# Shaping a minibinder against papillomavirus E6

The binder covers a broad surface of protein E6 from Dyokappapapillomavirus: an exposed helix rich in aromatic and aliphatic side chains, with neighbouring strands and loops where hydrophobic patches lie among charged residues.

Target sequence: MEGYPKTIAQLAAHSNFADSHLLLPCIFCGDFLTAADVIHFDTAPLTLLWRFGFPYACCIRCCNYAGMLEAYRYFQGLIPAAWVEQITGLSLLQLDVRCVTCLRRCSLGDKLSVLWRSSDFFVVRNRLKTVCQICGDAWSAAHSS

Starting binder, 86 residues in five helices: MKDDVINKKLVKVAKELGKDDPNSKKSKEVLKAFKDFDGKGLEEFLKKFKEQLGSDSIDEMLNVLGLVLDYPDSEEVKKTAKKLEQ

This is the structural model for those sequences.
């Protein structure tokens, strides 16, 4: 949507309200974003959607479900991390790779982790994806007891 | 570099690798992991999406996701933006 704020920080600045008073619904489930959802949305970053002049975001839980559905529905294959620079002509630093579960843009460290493990990036809907270290660590922590 | 050109190269390579039976087995394991991700919560998610936007279409839901991810190269995603404003 051209002309509308794209981030929650931009919206808050535009409206002159403190972020703590901003009730922002998730486009997928309708629930209001928590403080953690707001931080994640802008740091990923994700883009606000506008319906009839009203802003909608996306909560972390819906990112997980929508992201995994995208991966399942539009999976196109695997590419060894060692090959991606040659294929694309871009360095790992330059490559835009999002996490399949939380949808955050992966850091260089996330991408290097895939390379160092001699693993593959996913190709999903014409884009590279992986599981970021935070999401991978959260899974391990949940199952370590 | 043009993102469209890069993306086409990635898809071409991924498809050629997927034609090999060893990659097909690995790809099936990956797809199973995606499918098995919290199936109960996934059904609830899709139900809430239908209540929110009135659609049963997974592809329509994923076009909404494309707007959230700011996918610039898809006409289907652009059409979805227009539908949200109606």
């Amino acid at each position: 949507m051209e002309g509308y704020p794209k981030t929650i920080a931009q919206l808050a600045a535009h409206s002159n309200f403190a972020d703590s008073h901003l009730l922002l619904p998730c486009i997928f489930c309708g629930d209001f974003l928590t403080a953690a959802d707001v931080i994640h949305f802008d740091t990923a970053p994700l883009t606000l959607l506008w319906r009839f002049g009203f802003p909608y975001a996306c909560c972390i839980r819906c990112c997980n479900y929508a992201g995994m559905l995208e991966a399942y529905r539009y999976f196109q294959g695997l590419i060894p991390a060692a090959w991606v620079e040659q294929i694309t002509g871009l360095s790992l630093l330059q490559l835009d790779v999002r996490c399949v579960t939380c949808l955050r843009r992966c850091s260089l460290g996330d991408k290097l982790s895939v390379l160092w493990r001699s693993s593959d990036f996913f190709v999903v809907r014409n884009r590279l994806k992986t599981v970021c270290q935070i999401c991978g660590d959260a899974w391990s922590a949940a199952h370590s007891s | 570099m043009k993102d469209d050109v890069i993306n086409k190269k990635l898809v071409k390579v991924a498809k050629e690798l997927g034609k090999d039976d060893p990659n097909s087995k690995k790809s099936k394991e990956v797809l199973k992991a995606f499918k098995d991700f919290d199936g109960k919560g996934l059904e609830e998610f899709l139900k809430k999406f239908k209540e929110q936007l009135g659609s049963d279409s997974i592809d329509e839901m994923l076009n909404v996701l494309g707007l959230v991810l700011d996918y610039p190269d898809s006409e289907e995603v652009k059409k979805t933006a227009k539908k949200l404003e109606q």

All structures here are predicted, and each binding verdict is computed from them rather than measured. Every trial mutates the incumbent, the best design so far, and is compared with it. Mutated positions always belong to the binder.

## Trial 1

Problem: Is the variant with Val68 to Ser and Leu69 to Phe a tighter or looser binder than the incumbent?

Solution: Looser, by prediction. In helix 4, Ser68 hydrogen-bonds to the backbone of target Thr47 but gives up valine's packing against target Phe28, Leu46 and Leu49. Phe69 adds a contact with that leucine at 46, perhaps too little to repay the lost hydrophobic cover.

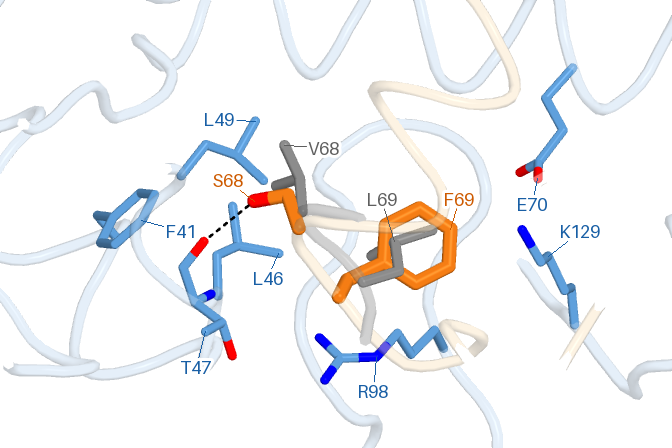
Val68 to Ser and Leu69 to Phe near target Leu46, Thr47, Leu49 and Arg98, with old side chains gray, new ones orange and target residues blue. Dashes in these pictures mark polar contacts in a single prediction; some don't hold up in repeat predictions, and the text doesn't count them.

## Trial 2

Problem: Would Val13 to Lys with Gly41 to Thr outcompete the incumbent?

Solution: No, it is predicted to lose. In helix 1, Lys13 trades target Ile79 for Trp83, bringing charge to a greasy patch. Thr41, in helix 3, meets target Tyr65, while binder Phe37 loses its packing and Asp38 its hydrogen bond there. Either change could be responsible.

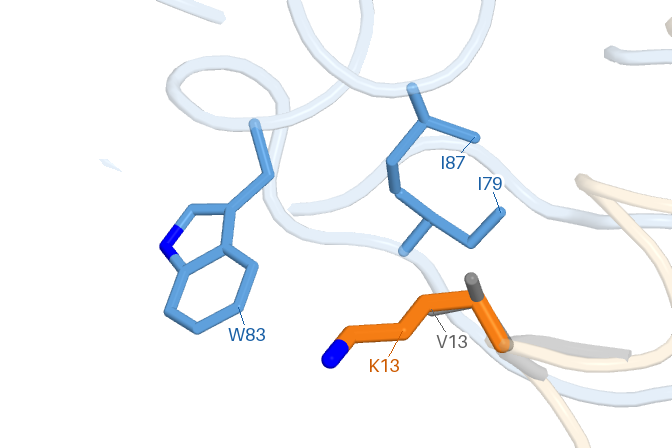
Val13 to Lys beside target Ile79, Trp83 and Ile87.

## Trial 3

Problem: Gain, loss or no change from Leu42 to Phe with Leu84 to Gln?

Solution: A predicted loss. Phe42, in helix 3, adds target Met68 to its partners. Gln84, in helix 5, loses both leucine's packing and its backbone hydrogen bond to target Arg51, which may outweigh that addition.

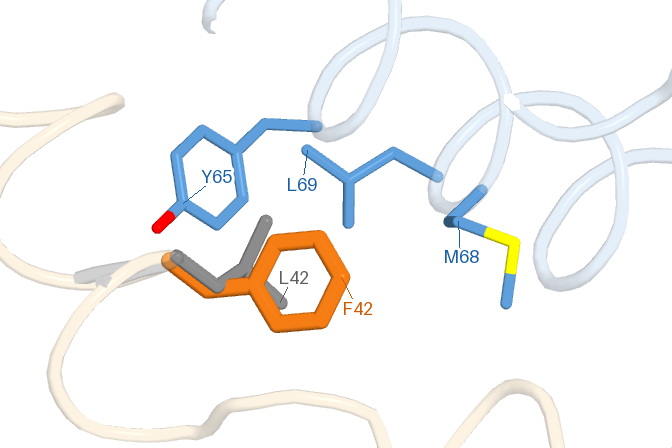
Leu42 to Phe beside target Tyr65, Met68 and Leu69.

## Trial 4

Problem: Do Phe49 to Tyr and Tyr71 to Leu improve on the incumbent?

Solution: No, computed binding is on a par. Tyr49, in helix 3, preserves the packing and backbone hydrogen bond with target Phe28. Loop residue Leu71 loses tyrosine's hydrogen bond to target Glu70 and only grazes target Arg125 and Arg127, suggesting these contacts are dispensable.

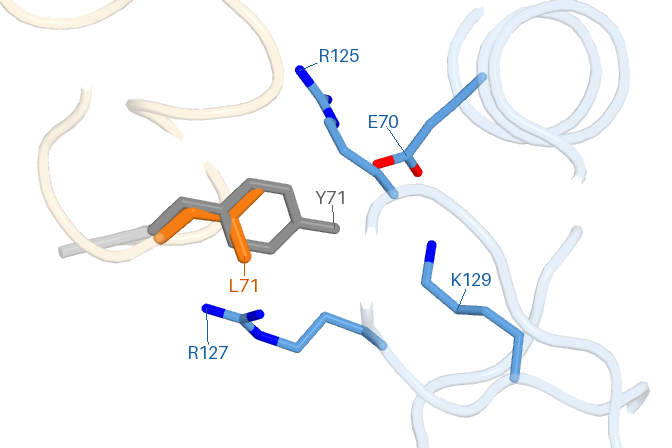
Tyr71 to Leu near target Glu70, Arg125 and Arg127.

## Trial 5

Problem: Do Gln52 to Lys and Gln86 to Lys hurt binding?

Solution: Yes, they are predicted to hurt. In helix 3, Gln52 hydrogen-bonds to the backbone of target Cys26 and rests on target Phe28; lysine instead lies against target Cys29 and Gly30. The binder's last residue, 86, hardly engages either way, so the lost hydrogen bond is a plausible cause.

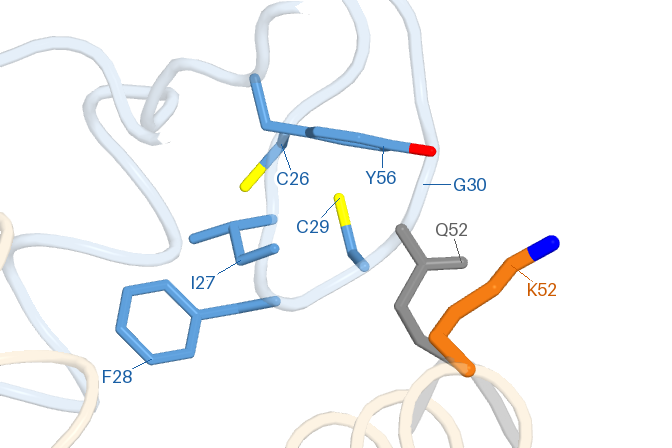
Gln52 to Lys beside target Cys26, Phe28, Cys29 and Gly30.

## Trial 6

Problem: Does Phe37 to Pro with Met61 to Asn bind more tightly or more loosely?

Solution: More loosely, as modelled. Phe37, in the loop after helix 2, covers target Asn64, Tyr65 and Met68. Met61, in helix 4, touches target Phe28, Ala66 and Leu69. Neither replacement holds a steady contact, probably because compact proline and polar asparagine cannot supply that hydrophobic reach.

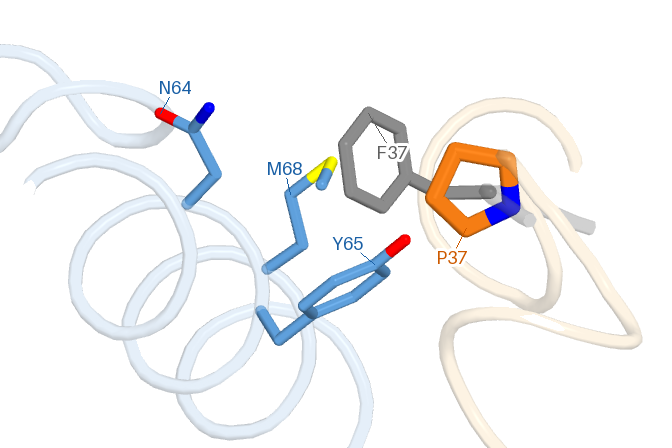
Phe37 to Pro near target Asn64, Tyr65 and Met68.

## Trial 7

Problem: Would Ser27 to Asn with Phe45 to Leu outcompete the incumbent?

Solution: Yes, it is predicted to win, and it becomes the incumbent. Asn27, in helix 2, touches target Phe75 as serine does. Leu45, in helix 3, retains target Phe28, Cys62 and Tyr65 but releases Ala66 and Leu69; binder Ile58 picks up the latter. The smaller side chain may let the helices settle better, though the contacts do not clearly explain the gain.

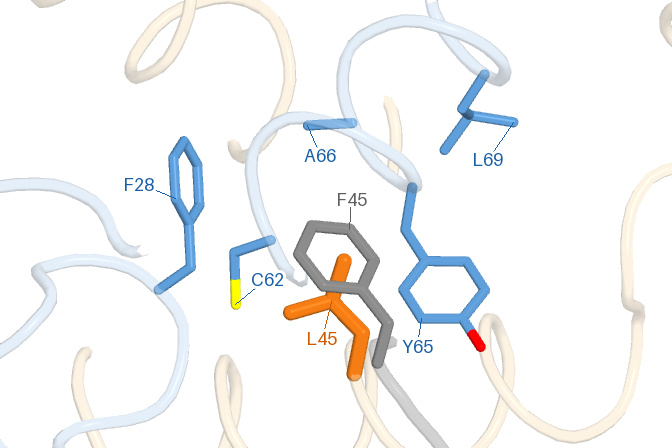
Phe45 to Leu among target Phe28, Cys62, Tyr65, Ala66 and Leu69.

## Trial 8

Problem: Gain, loss or no change from Leu84 to Phe with Gln86 to Met?

Solution: A predicted gain, so both mutations carry forward. Phe84 keeps the backbone hydrogen bond to target Arg51 but not the packing. Where terminal Gln86 only brushes target Phe52, methionine lies against target Ile27, Leu49 and Arg51. Its flexible, nonpolar chain plausibly suits this patch, although the pair is tested together.

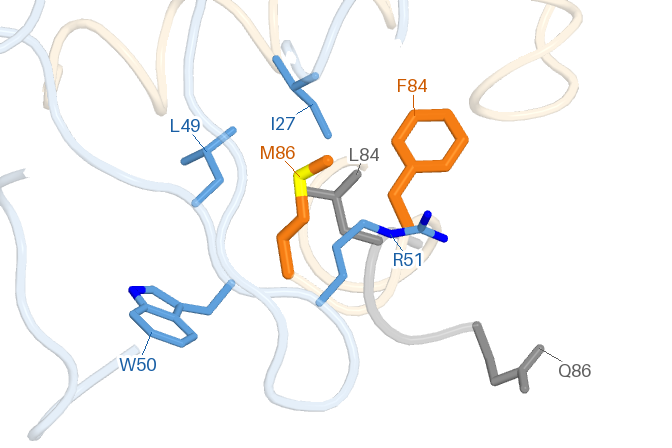
Gln86 to Met and Leu84 to Phe near target Ile27, Leu49 and Arg51, with the old binder laid onto the new pose.

## Trial 9

Problem: Compared with the incumbent, do Phe37 to Tyr and Glu85 to Tyr improve binding?

Solution: No, predicted binding declines. Tyr37 keeps target Tyr65 and Met68 but loses Asn64. In the binder's tail, position 85 switches from target Phe52 to Trp50. These modest shifts leave the decline unexplained.

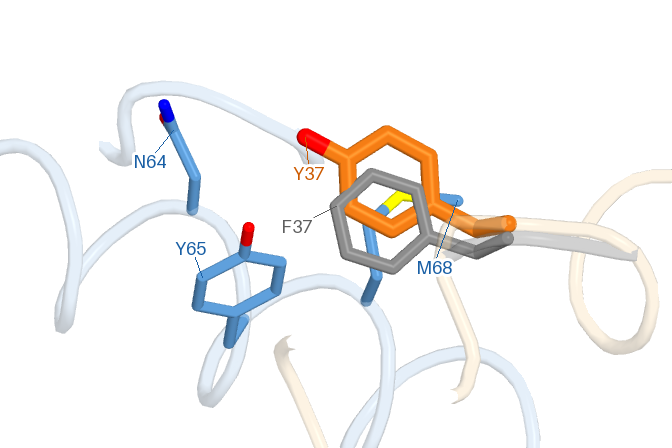
Phe37 to Tyr beside target Asn64, Tyr65 and Met68.

## Trial 10

Problem: Do Leu45 to Lys and Met86 to Lys hurt binding?

Solution: Yes, the prediction is weaker binding. Lys45 loses target Phe28 and Ala66 and puts positive charge near target Arg61. Lys86 abandons methionine's patch, and binder Phe37 and Asp38 leave target Tyr65. Repulsion and lost packing probably both contribute.

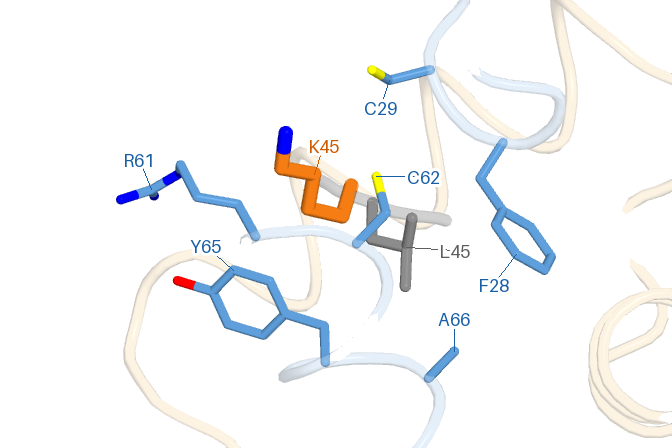
Leu45 to Lys near target Phe28, Arg61, Cys62 and Tyr65.

## Trial 11

Problem: Is the variant with Leu53 to Met and Met61 to Leu tighter or looser?

Solution: Neither; predicted affinity roughly matches the incumbent's. Position 53, in helix 3, still touches target Ile27 and Arg51, and position 61 still touches target Phe28. Similar size and hydrophobicity apparently suffice here.

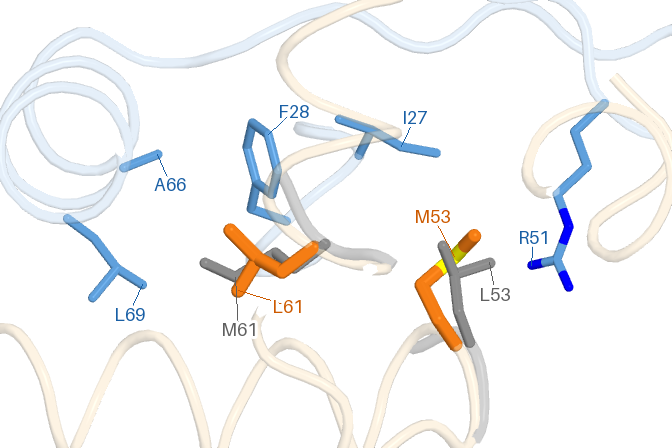
Leu53 to Met and Met61 to Leu near target Ile27, Phe28 and Arg51.

## Trial 12

Problem: Would Asn27 to Ile with Phe49 to Pro outcompete the incumbent?

Solution: No, it is predicted to lose by a wide margin. Ile27 adds target Leu78 to its contact with Phe75. Pro49 still touches target Phe28, but the backbone hydrogen bond disappears, and binder Asp38 leaves target Tyr65. Proline lacks an amide hydrogen and may distort helix 3, making it the likelier culprit.

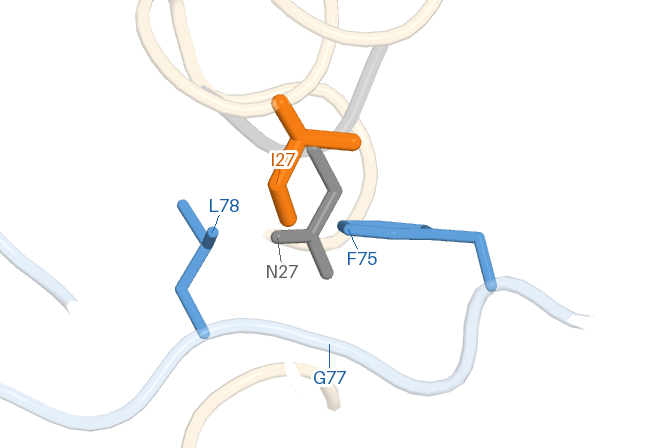
Asn27 to Ile beside target Phe75, Gly77 and Leu78.

## Trial 13

Problem: Gain, loss or no change from Phe49 to Tyr with Leu65 to Ala?

Solution: A computed loss. Tyr49 again preserves its contacts, as in the neutral trial 4. Suspicion therefore falls on helix 4, where Leu65 fits against target Phe28, Ala66 and Glu70. Alanine scarcely reaches them and probably leaves a cavity.

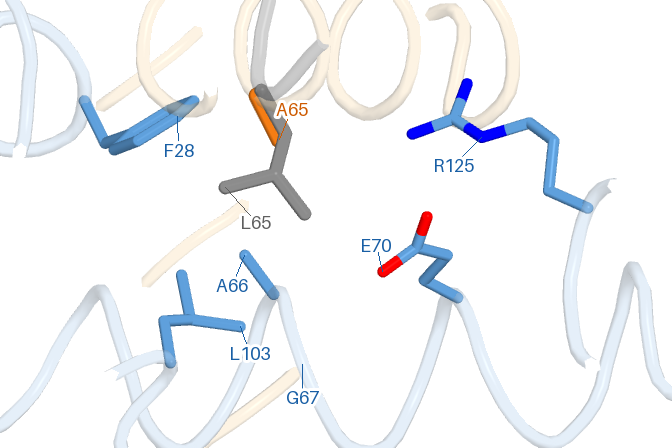
Leu65 to Ala near target Phe28, Ala66 and Glu70.

## Trial 14

Problem: Do Leu69 to Gln and Phe84 to Leu improve on the incumbent?

Solution: No, predicted binding stays level. Gln69 keeps leucine's packing on target Arg98 and Leu103 and adds hydrogen bonds to target Glu70, Arg98 and Lys129. Leu84 keeps the backbone bond to target Arg51. The new bonds may only repay the cost of stripping water from polar groups.

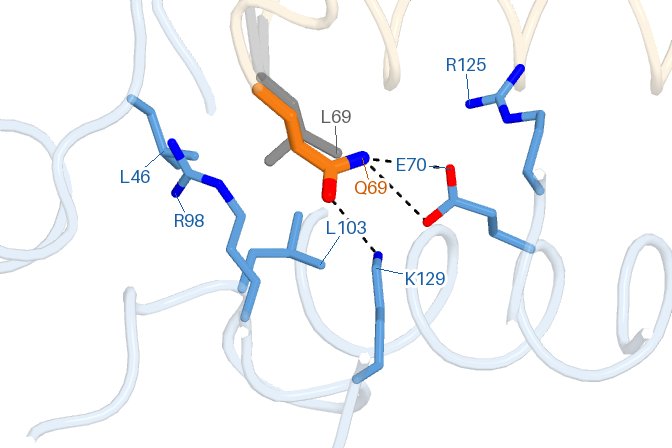
Leu69 to Gln among target Glu70, Arg98, Leu103 and Lys129.

## Trial 15

Problem: Do Leu42 to Ile and Phe84 to Leu hurt binding?

Solution: No, modelled binding is essentially unchanged. Ile42 keeps target Leu69 and adds Tyr65, while Leu84 retains the backbone bond to target Arg51. Both swaps preserve hydrophobic character, and the extra contact brings no evident benefit.

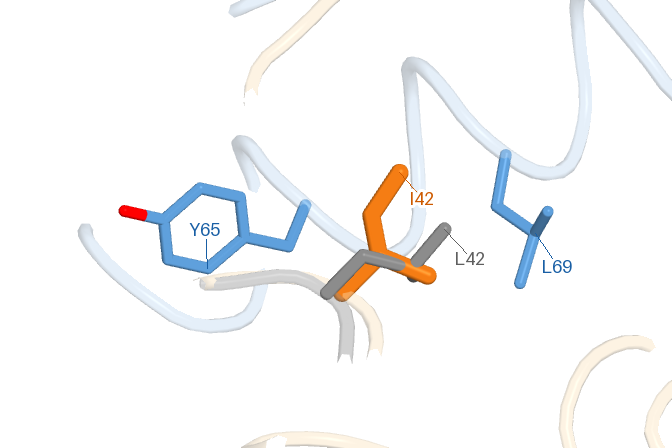
Leu42 to Ile beside target Tyr65 and Leu69.

## Trial 16

Problem: Does Tyr71 to Asn with Met86 to Tyr bind more tightly or more loosely?

Solution: Neither, by prediction. Asn71 gives up target Arg125 but hydrogen-bonds to Arg127. Tyr86 loses methionine's packing and only skims target Leu49, while binder Phe84 gains target Ile27. The changes may offset each other, or methionine's contacts may matter less than trial 8 suggests.

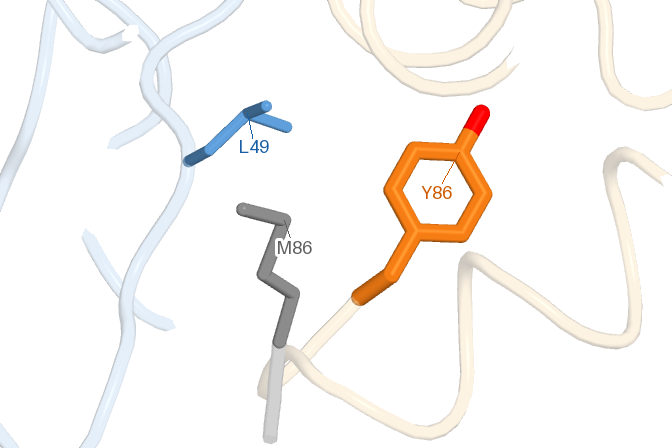
Met86 to Tyr near target Leu49, with the old binder laid onto the new pose.

## Trial 17

Problem: Would Leu10 to His with Val11 to Ala outcompete the incumbent?

Solution: No, it is expected to lose. In helix 1, Leu10 nestles among target Ile79, Ile87, Thr88 and Leu128, while Val11 touches target Gln76 and Asn126. Polar histidine and short alanine keep almost none of this. Binder Val13 and Leu17 also leave target Trp83, suggesting the whole helix loosens.

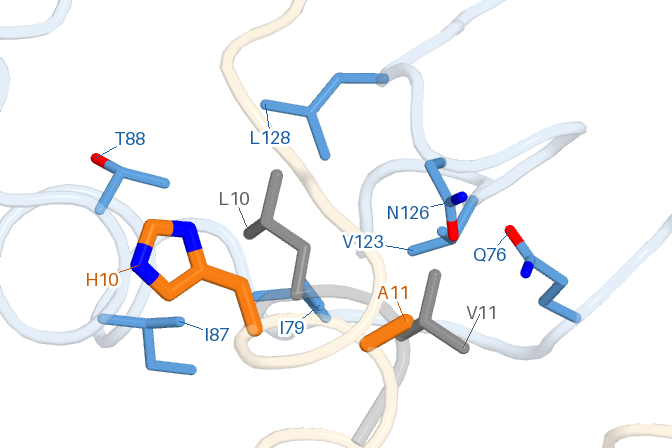
Leu10 to His and Val11 to Ala near target Gln76, Ile79, Ile87, Thr88, Asn126 and Leu128.

## Trial 18

Problem: Gain, loss or no change from Lys35 to Tyr with Phe37 to Val?

Solution: A predicted loss. In helix 2, Lys35 lies along target Tyr72, which its replacement hardly reaches. Val37 holds none of phenylalanine's contacts with target Asn64, Tyr65 and Met68, probably being too short. The two effects cannot be separated.

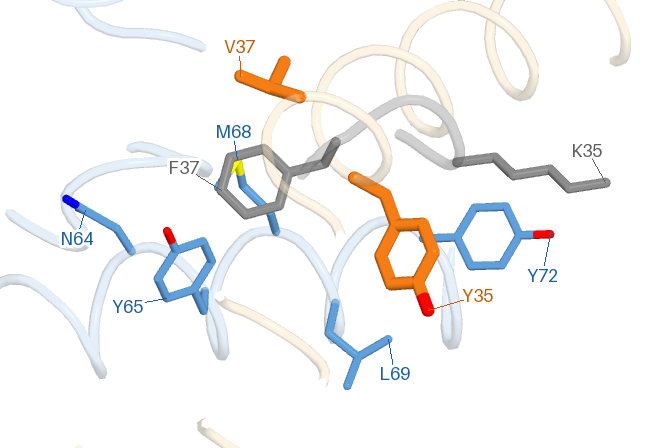
Phe37 to Val and Lys35 to Tyr near target Asn64, Tyr65, Met68 and Tyr72.

## Trial 19

Problem: Compared with the incumbent, do Pro22 to Ile and Phe84 to Leu improve binding?

Solution: No, computed binding is comparable. Position 22, in helix 2, has no lasting target contact with either residue. Leu84 again keeps the backbone bond to target Arg51, suggesting that the phenylalanine ring adds little.

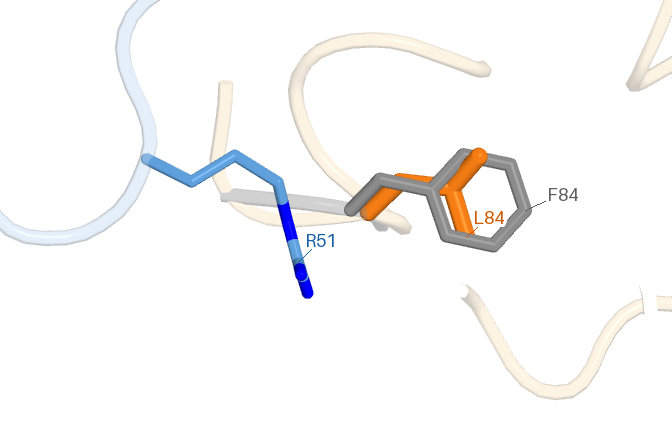
Phe84 to Leu beside target Arg51.

## What this target wants

The best design comes from trial 8 and carries Ser27 to Asn, Phe45 to Leu, Leu84 to Phe and Gln86 to Met. Its modelled interface is confident, and it is predicted to bind far better than the starting design.

Final sequence: MKDDVINKKLVKVAKELGKDDPNSKKNKEVLKAFKDFDGKGLEELLKKFKEQLGSDSIDEMLNVLGLVLDYPDSEEVKKTAKKFEM

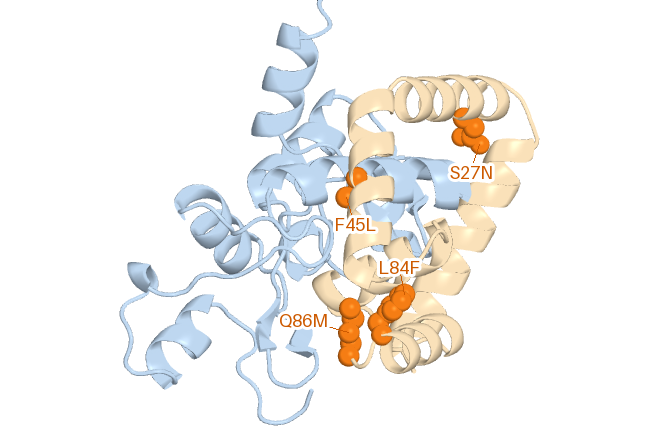
The final complex, with the target pale blue, the binder pale orange and side chains that differ from the start as orange spheres.

The predictions favor broad hydrophobic coverage, though paired mutations make single-position lessons tentative. Binder Leu45, an aromatic residue at 49 and Leu65 surround target Phe28, with leucine or methionine at 53 and 61 and Val68 against target Leu46 and Leu49. Binder Leu10 and Val13 cover the patch around target Ile87. Binder Phe34, never varied, and Phe37 lie along the target's exposed helix. At the tail, leucine or phenylalanine serves at 84, and methionine fits at 86 without appearing indispensable.

They also favor keeping the hydrogen bonds from binder Asp38 to target Tyr65, from Gln52 to target Cys26 and from the backbone at 49 to target Phe28. Binder positions 69 and 71 tolerate polar side chains among the target's charged residues, without evident gain. The things to avoid are proline within helix 3, positive charge near target Arg61, and short or polar replacements where a hydrophobic side chain already fits.